# Nanobody variants against an actinomycete glutathione S-transferase

Target sequence: MTELLHLTEPGLWEAALAAGVYEGSTRGRTLAEEGFIHCSLPEQLEAVAALVYGDHPGPLVVLVIDTELVDVPIRYEAPAPGAPEYPHLYGPLPTSAVVEVRPWAAA

Starting nanobody (VHH) sequence: EVQLLESGGGEVQPGGSLRLSCAASGFTIKNYDMSWYRQAPGKQREWVSVIAYPGDTYYAESVKGRFTISRDNAKNTLYLQMSSLRAEDTAVYYCARPQPGPSVENPDSWGQGTLVTVKP

Structure prediction before any mutation:
């Protein structure tokens, strides 16, 4: 089983639970705007928290995603030659694929 | 409306340094991958550098170790610090916003460019 992580704001997750699907992508951008949902491998999460959310004043949550429950394409894509790949979900994330929601503890 | 305005180009001696700036408007620069390209006279435009989600930086081999991309999110501005400049770095430098995805080849927005001339 491979898990992917997604760092997001608690309010976006609460709206997703009501809708049955999560349609955010990254801070300030939706799935529709970006074309995919930005996710991370476990070793990538601390960098995302620092670089994307370092100046965010409020709480954050980590969505733990079971890739076996994801029903949209998952692509591992790098932004440039030689760069590490990041997981991208090409479609809405069903809330049932999120098997754990953790608070993000800032370092 | 998305606008990208480059500045900071000029003439410089070999081994010299310049800092290019790109003021962005119409979008929040921290939310997008941002890149620099350059085009020498008579050549095709080539990728130089990107700052890409989640905020890491990558460089073309020809400039690695000499150029540094950065951004100031409060000023909504992208930078390219160029040092150890060589005659082959002479080009018009463009700030660009790449389309989302795995490629730096297809920006959806470009600036007008700023000329860098490294004297032979």
């Amino acid at each position: 089983m491979t898990e992917l992580l997604h760092l997001t704001e608690p309010g976006l997750w609460e709206a997703a639970l009501a809708a049955g699907v999560y349609e955010g992508s990254t801070r300030g951008r939706t799935l529709a705007e970006e074309g995919f949902i930005h996710c991370s491998l476990p070793e990538q999460l601390e960098a995302v928290a620092a670089l994307v959310y370092g100046d965010h004043p409020g709480p954050l949550v980590v969505l733990v995603i079971d890739t076996e429950l994801v029903d949209v394409p998952i692509r591992y894509e790098a932004p440039a030659p030689g760069a590490p790949e990041y997981p991208h979900l090409y479609g809405p994330l069903p809330t049932s694929a999120v098997v754990e929601v953790r608070p993000w503890a800032a370092a | 409306e998305v606008q990208l305005l480059e500045s900071g180009g000029g003439e410089v001696q070999p081994g010299g340094s310049l800092r290019l700036s790109c003021a962005a408007s119409g979008f929040t620069i921290k939310n997008y991958d941002m890149s620099w390209y350059r085009q020498a006279p008579g050549k095709q435009r080539e990728w130089v550098s990107v700052i890409a989600y989640p905020g890491d930086t990558y460089y073309a081999e020809s400039v690695k170790g000499r150029f540094t991309i950065s951004r100031d999110n409060a000023k909504n501005t992208l930078y390219l610090q160029m040092s150890s400049l060589r005659a082959e770095d002479t080009a018009v430098y463009y700030c660009a916003r790449p389309q989302p995805g795995p490629s730096v080849e297809n920006p959806d927005s470009w600036g007008q460019g700023t000329l860098v001339t490294v004297k032979p």

The target was a glutathione S-transferase from Actinomycetes. Its site combined a charged patch (Arg27, Arg29, Asp55), a largely hydrophobic surface (Val48, Leu51, Val52 and Tyr86, with Thr26 and His38), and a loop rich in proline and alanine from Ala78 to Pro84. In the starting nanobody, CDR1 faced the charged patch, CDR2 covered the hydrophobic surface and shared the loop with framework Trp47, and CDR3 reached target Glu34 and Glu77.

All structures and effects described here were computed by modelling the complex and rating its interface, and none was measured. Residues are numbered sequentially along each chain, without an antibody numbering scheme. Each variant was made from the running best and compared with it, beginning with the starting design.

## 1. Y32F

Y32F in CDR1 decreased predicted affinity and was not kept. Binder Tyr32 had rested against target Arg29 and formed a hydrogen bond with it. Phenylalanine retains the ring without the hydroxyl, so losing that bond was a possible cause, but the variant could not be placed reliably enough to check.

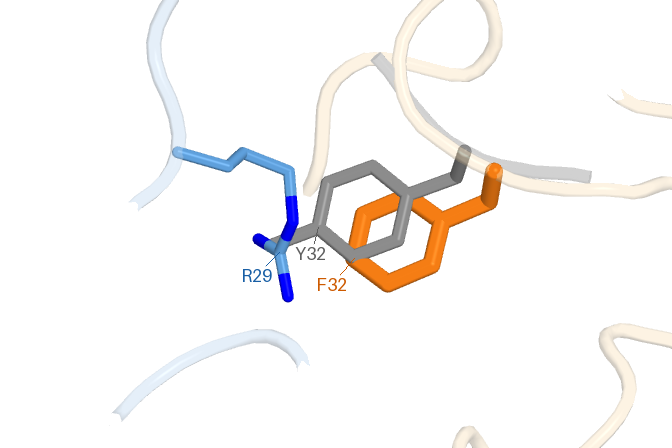
Y32F beside target Arg29, with the old side chain in gray, the new one in orange and the target in blue. In every panel, a dashed line is a polar contact in that particular model; some don't hold up in repeat predictions, and the text doesn't count them.

## 2. P54A/G55F

Predicted affinity fell with P54A/G55F in CDR2, and the starting design stayed. Binder Pro54 had sat against target Val48, Leu51 and Tyr86, while binder Gly55 only grazed Leu51. The pair removed a rigid nonpolar ring and added bulk next to it, and either change could have reshaped the turn. The modelled complex was too uncertain to tell them apart.

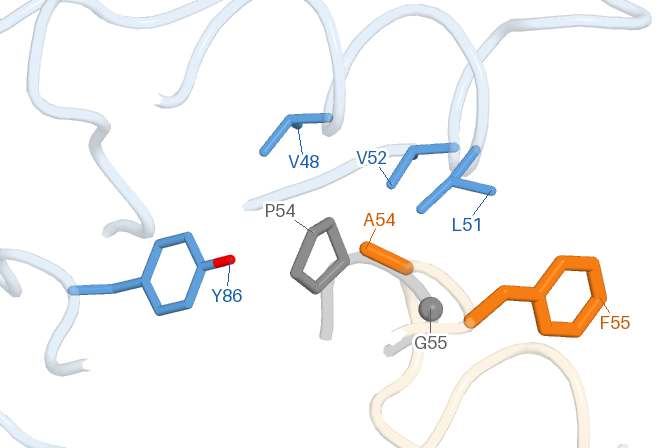
P54A/G55F with target Val48, Leu51, Val52 and Tyr86.

## 3. Y53F

Y53F left predicted affinity about the same and was not carried forward. Binder Phe53 lay against target Thr26, His38, Val48, Val52 and Tyr86, just as the tyrosine had. This suggested that the aromatic ring did the work on this mostly nonpolar surface and that the hydroxyl added little.

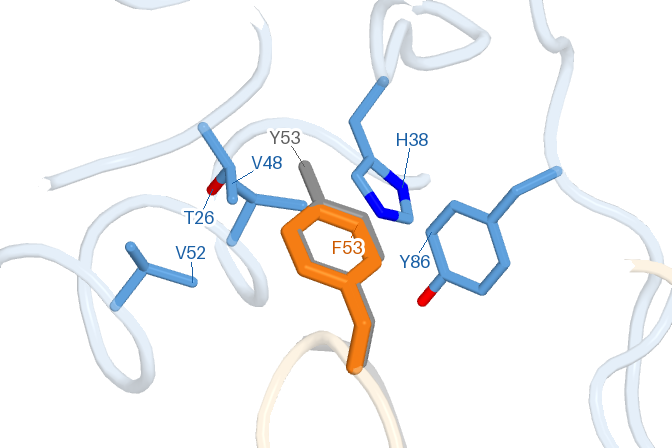
Y53F among target Thr26, His38, Val48, Val52 and Tyr86.

## 4. Y32F/P100G

With Y32F/P100G, predicted affinity was essentially unchanged, so the running best stood. Binder Phe32 stayed against target Arg29 without the hydrogen bond. In CDR3, Pro100 had leaned on target Glu34, whereas glycine merely brushed Glu34 and Phe36. Since Y32F alone had fared worse, a more flexible CDR3 may have compensated, although the contacts did not show how.

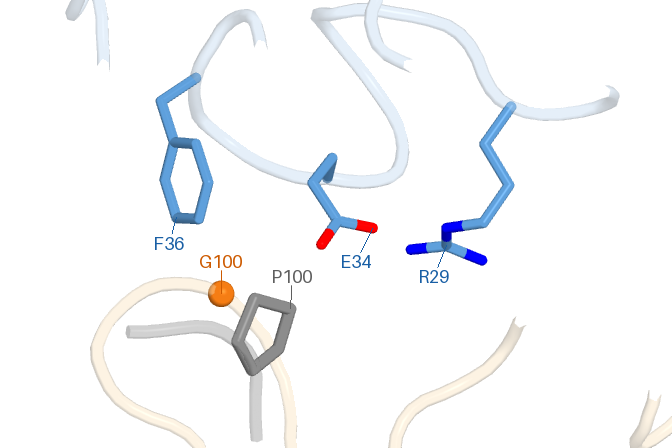
P100G with target Arg29, Glu34 and Phe36.

## 5. Y58I

Y58I in CDR2 lowered predicted affinity and was dropped. Binder Tyr58 had stretched along target Pro79, Ala80, Ala83 and Pro84. A flat aromatic face generally pairs well with proline rings, and branched isoleucine probably covered this loop less well. No dependable structure of the variant was available to confirm this.

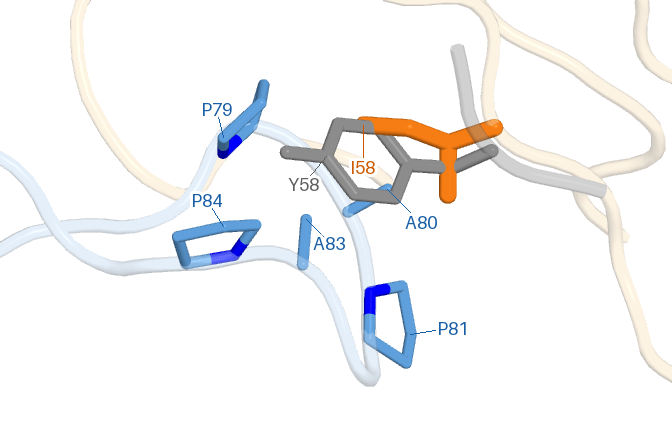
Y58I beside target Pro79, Ala80, Pro81, Ala83 and Pro84.

## 6. Y32F/Y58R

Y32F/Y58R brought a decrease in predicted affinity and was set aside. The binder gave up both the hydroxyl facing target Arg29 and the ring lying along the target's proline-rich loop. That stretch offered no acidic side chain to pair with an arginine, which may have contributed. The variant's placement was uncertain, and the loss could not be assigned to either edit.

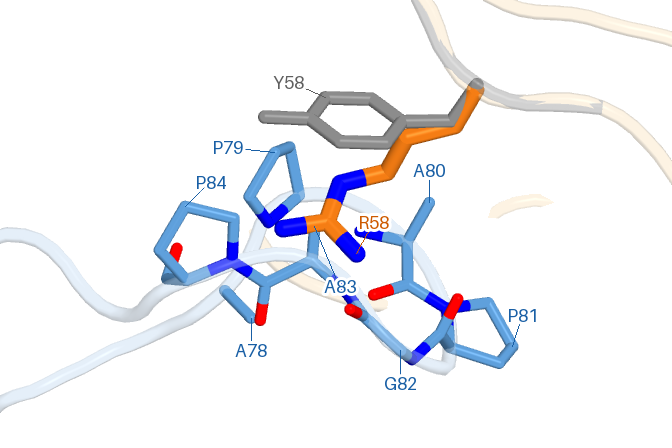
Y58R, with the variant laid onto the earlier design's pose, beside target residues Ala78 to Pro84.

## 7. P54S/P100A

Predicted affinity decreased with P54S/P100A, leaving the starting design in place. Binder Pro54 had contacted target Val48, Leu51 and Tyr86, and binder Pro100 had contacted target Glu34. No trustworthy arrangement emerged for the variant. A polar serine on a hydrophobic surface seemed the likelier cause, given that variant 4 had tolerated losing Pro100, but neither edit was tested alone.

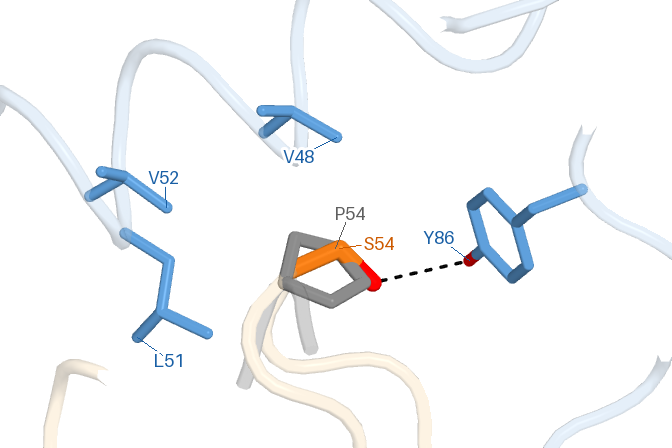
P54S with target Val48, Leu51, Val52 and Tyr86.

## 8. Y32W

Y32W made no appreciable difference to predicted affinity and was not adopted. Binder Trp32 rested on target Arg29 without the former hydrogen bond, and binder Tyr58 lost its contact with target Pro79. The hydrogen bond therefore appeared dispensable here, perhaps because the broader ring offered the arginine enough surface to make up for it.

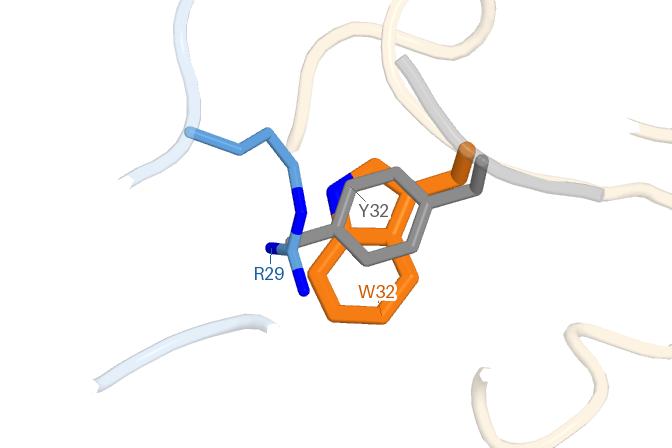
Y32W beside target Arg29.

## 9. N31E

N31E in CDR1 increased predicted affinity and became the running best. Binder Glu31 lay against target Arg29, as the asparagine had, so the contacts alone did not explain the gain. A negative charge near target Arg27 and Arg29 plausibly improved the electrostatic match, although no salt bridge was modelled for it.

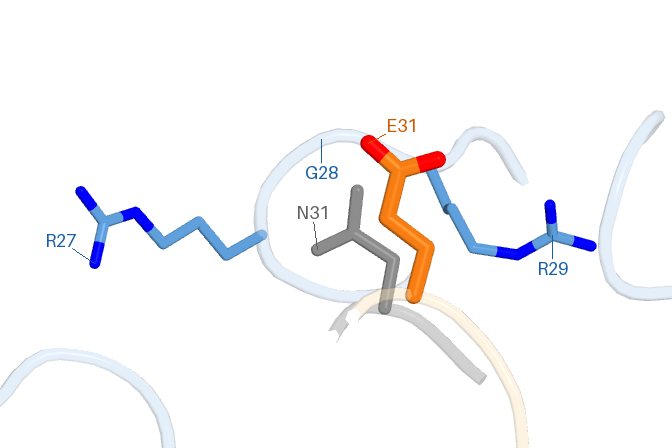
N31E with target Arg27, Gly28 and Arg29.

## 10. K30R/Y32F

Predicted affinity rose with K30R/Y32F, and both edits joined N31E in the running best. Like the lysine before it, binder Arg30 formed a salt bridge with target Asp55 and sat near the positive charge of target Arg27, but it also lay directly against that arginine. Flat guanidinium groups can stack despite their like charges, especially with an acid nearby.

Binder Phe32 kept its contact with target Arg29 but lost the hydrogen bond. Elsewhere, binder Glu31 gained a contact with target Gly28, and binder Tyr58 moved off target Pro79. Y32F had not helped earlier, which pointed toward Arg30, though this variant did not separate the two.

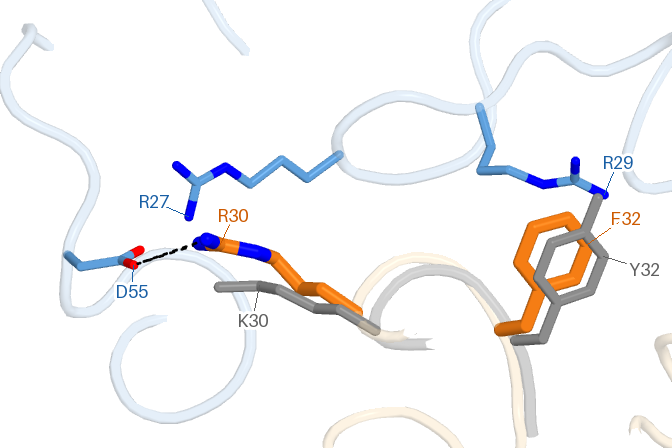
K30R/Y32F with target Arg27, Arg29 and Asp55.

## 11. P98M

P98M in CDR3 produced a large increase in predicted affinity and was carried forward. Neither proline nor methionine at this position made a consistent contact with the target, so the effect appeared indirect. Binder Ser103 came to rest on target Pro79, while binder Ala52 left Pro79 and binder Tyr53 left target Tyr86.

The resulting design also had a backbone-to-backbone hydrogen bond between binder Val104 and target Pro79. Proline restricts the backbone, and replacing it near the base of CDR3 may have let that loop settle more closely against the target. Methionine's own side chain could also have helped support the loop.

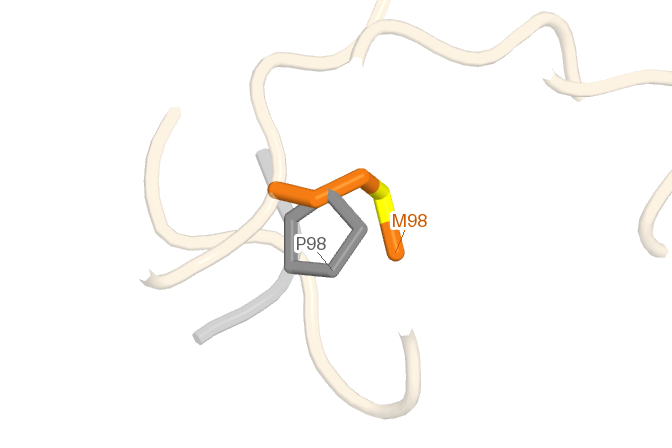
P98M, with no target residue close enough to be drawn.

## 12. E31Q/P102H

E31Q/P102H sharply decreased predicted affinity and was rejected. Neutral Gln31 on the binder still met target Arg29 but no longer Gly28. Binder Pro102 had fitted against target Phe36 and Glu77, whereas histidine only skimmed Ala78 and Pro79.

Target Pro79 lost both its contact with binder Ser103 and its hydrogen bond with binder Val104, and binder Ala52 returned to it. Binder Tyr53 shifted from target Thr26 toward Val52 and Tyr86. A disturbed CDR3 and the missing negative charge could each have contributed.

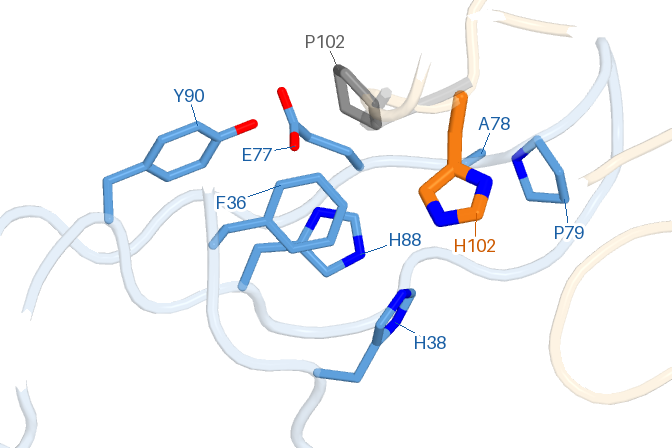
P102H with target Phe36, His38, Glu77, Ala78, Pro79, His88 and Tyr90.

## 13. Y58E/P102Y

A large decrease in predicted affinity followed Y58E/P102Y, and neither edit was kept. Binder Glu58 retained the tyrosine's contacts with target Ala80 and Ala83 and added Gly82, but it put a charge against a nonpolar loop. Binder Tyr102 met target Glu77 and Ala78, giving up the proline's contact with Phe36.

Binder Ser103 and Val104 again lost their hold on target Pro79, while binder Ala52 regained it and binder Tyr53 reached target Val52. The resemblance to variant 12 suggested that Pro102 helped shape CDR3, although a second edit was present each time.

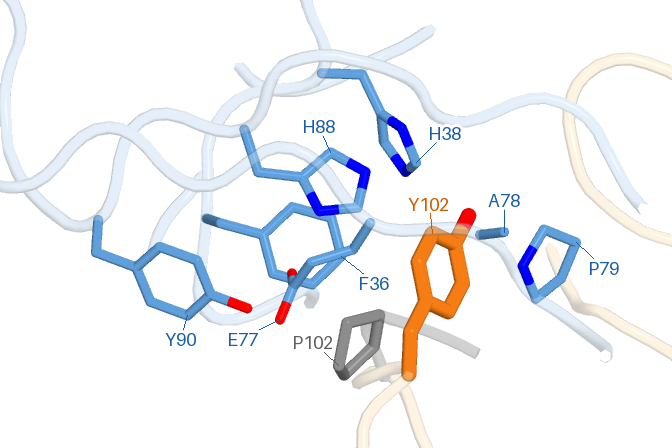
P102Y with target Phe36, His38, Glu77, Ala78, Pro79, His88 and Tyr90.

## 14. P54W

Predicted affinity dropped steeply with P54W, so the running best was retained. Binder Pro54 had remained nestled against target Val48, Leu51 and Tyr86. Tryptophan is hydrophobic too, but it was probably too large for the space and lacked proline's backbone constraint. The model gave no reliable picture of how this variant would sit.

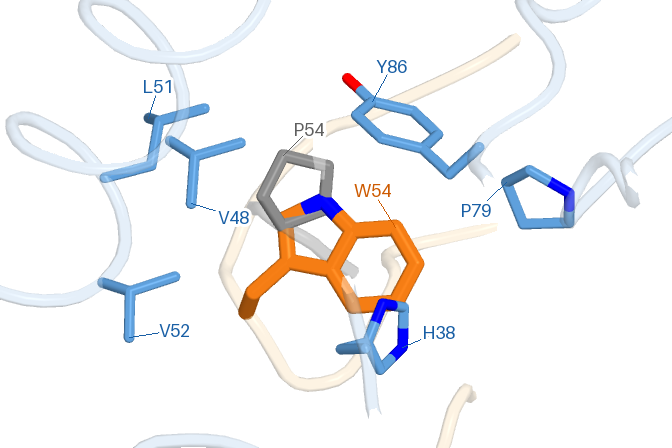
P54W among target His38, Val48, Leu51, Val52, Pro79 and Tyr86.

## 15. R30I

R30I greatly reduced predicted affinity and was discarded. The binder lost its salt bridge with target Asp55 and its contact with target Arg27. Binder Ile30 touched target Val52 instead, as did binder Tyr53. Neither this nonpolar contact nor relief from the neighbouring positive charge seemed to make up for what the arginine had provided.

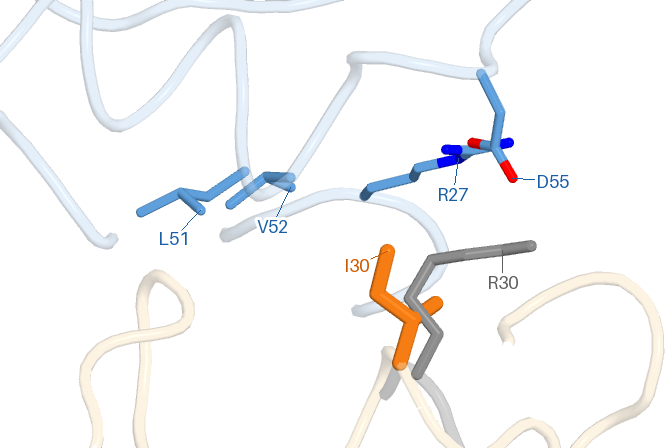
R30I with target Arg27, Leu51, Val52 and Asp55.

## 16. R30K

R30K, which restored the starting residue, caused a large fall in predicted affinity, and Arg30 stayed. Binder Lys30 remained near the like charge of target Arg27, but it neither rested on that residue nor bridged to target Asp55. Positive charge alone was apparently not enough. Lysine had made the salt bridge in the starting design, so arginine's reach and flat end group may have mattered especially alongside the other retained edits.

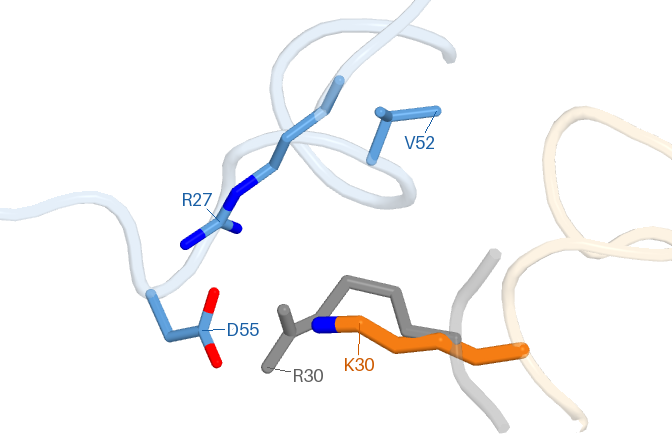
R30K with target Arg27, Val52 and Asp55.

## 17. P54L

With P54L, predicted affinity decreased sharply, and the running best was unchanged. Leucine might seem a natural partner for target Val48, Leu51 and Tyr86, which binder Pro54 had contacted, yet the variant could not be positioned with confidence. Together with the alanine, serine and tryptophan variants, this suggested that proline's compact shape and fixed backbone mattered beyond hydrophobicity.

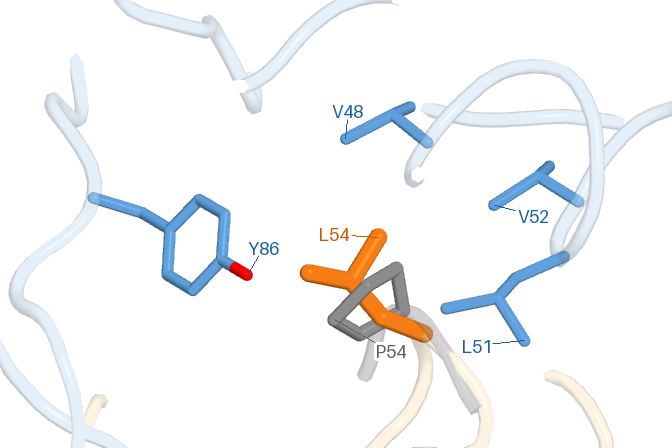
P54L with target Val48, Leu51, Val52 and Tyr86.

## The resulting design

The overall best was variant 11, carrying K30R/N31E/Y32F/P98M. Its predicted affinity was far higher than that of the starting design, and its interface was modelled with confidence.

Final sequence: EVQLLESGGGEVQPGGSLRLSCAASGFTIREFDMSWYRQAPGKQREWVSVIAYPGDTYYAESVKGRFTISRDNAKNTLYLQMSSLRAEDTAVYYCARMQPGPSVENPDSWGQGTLVTVKP

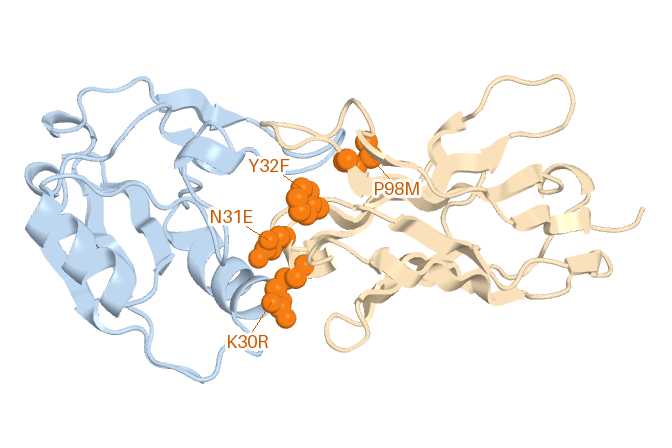
The whole final complex, with the target in pale blue, the binder in pale orange and the side chains that differ from the start as orange spheres.

## What the target wants from a binder

At the charged patch, the predictions favored arginine at binder position 30, bridging to target Asp55 and lying against Arg27, and glutamate at binder position 31, beside target Gly28 and Arg29. Binder position 32 presented an aromatic ring to target Arg29. Its hydrogen bond was not essential, though phenylalanine's outcome depended on the accompanying edits.

In CDR2, they favored proline at position 54 against target Val48, Leu51 and Tyr86, and tyrosine at position 58 along target Ala80 and Ala83. Tyrosine and phenylalanine served about equally at binder position 53 in the starting design.

In CDR3, they favored methionine over proline at position 98, despite its lack of steady target contact. The preferred arrangement placed binder Pro102 against target Phe36 and Glu77, with binder Ser103 and the Val104 backbone engaging target Pro79.

The predictions argued against lysine or isoleucine at binder position 30, any of the tested replacements for Pro54, and isoleucine at position 58. Charged residues at 58, glutamine at 31 and bulky rings at 102 were also disfavored, with less certainty because each appeared only in a pair of edits.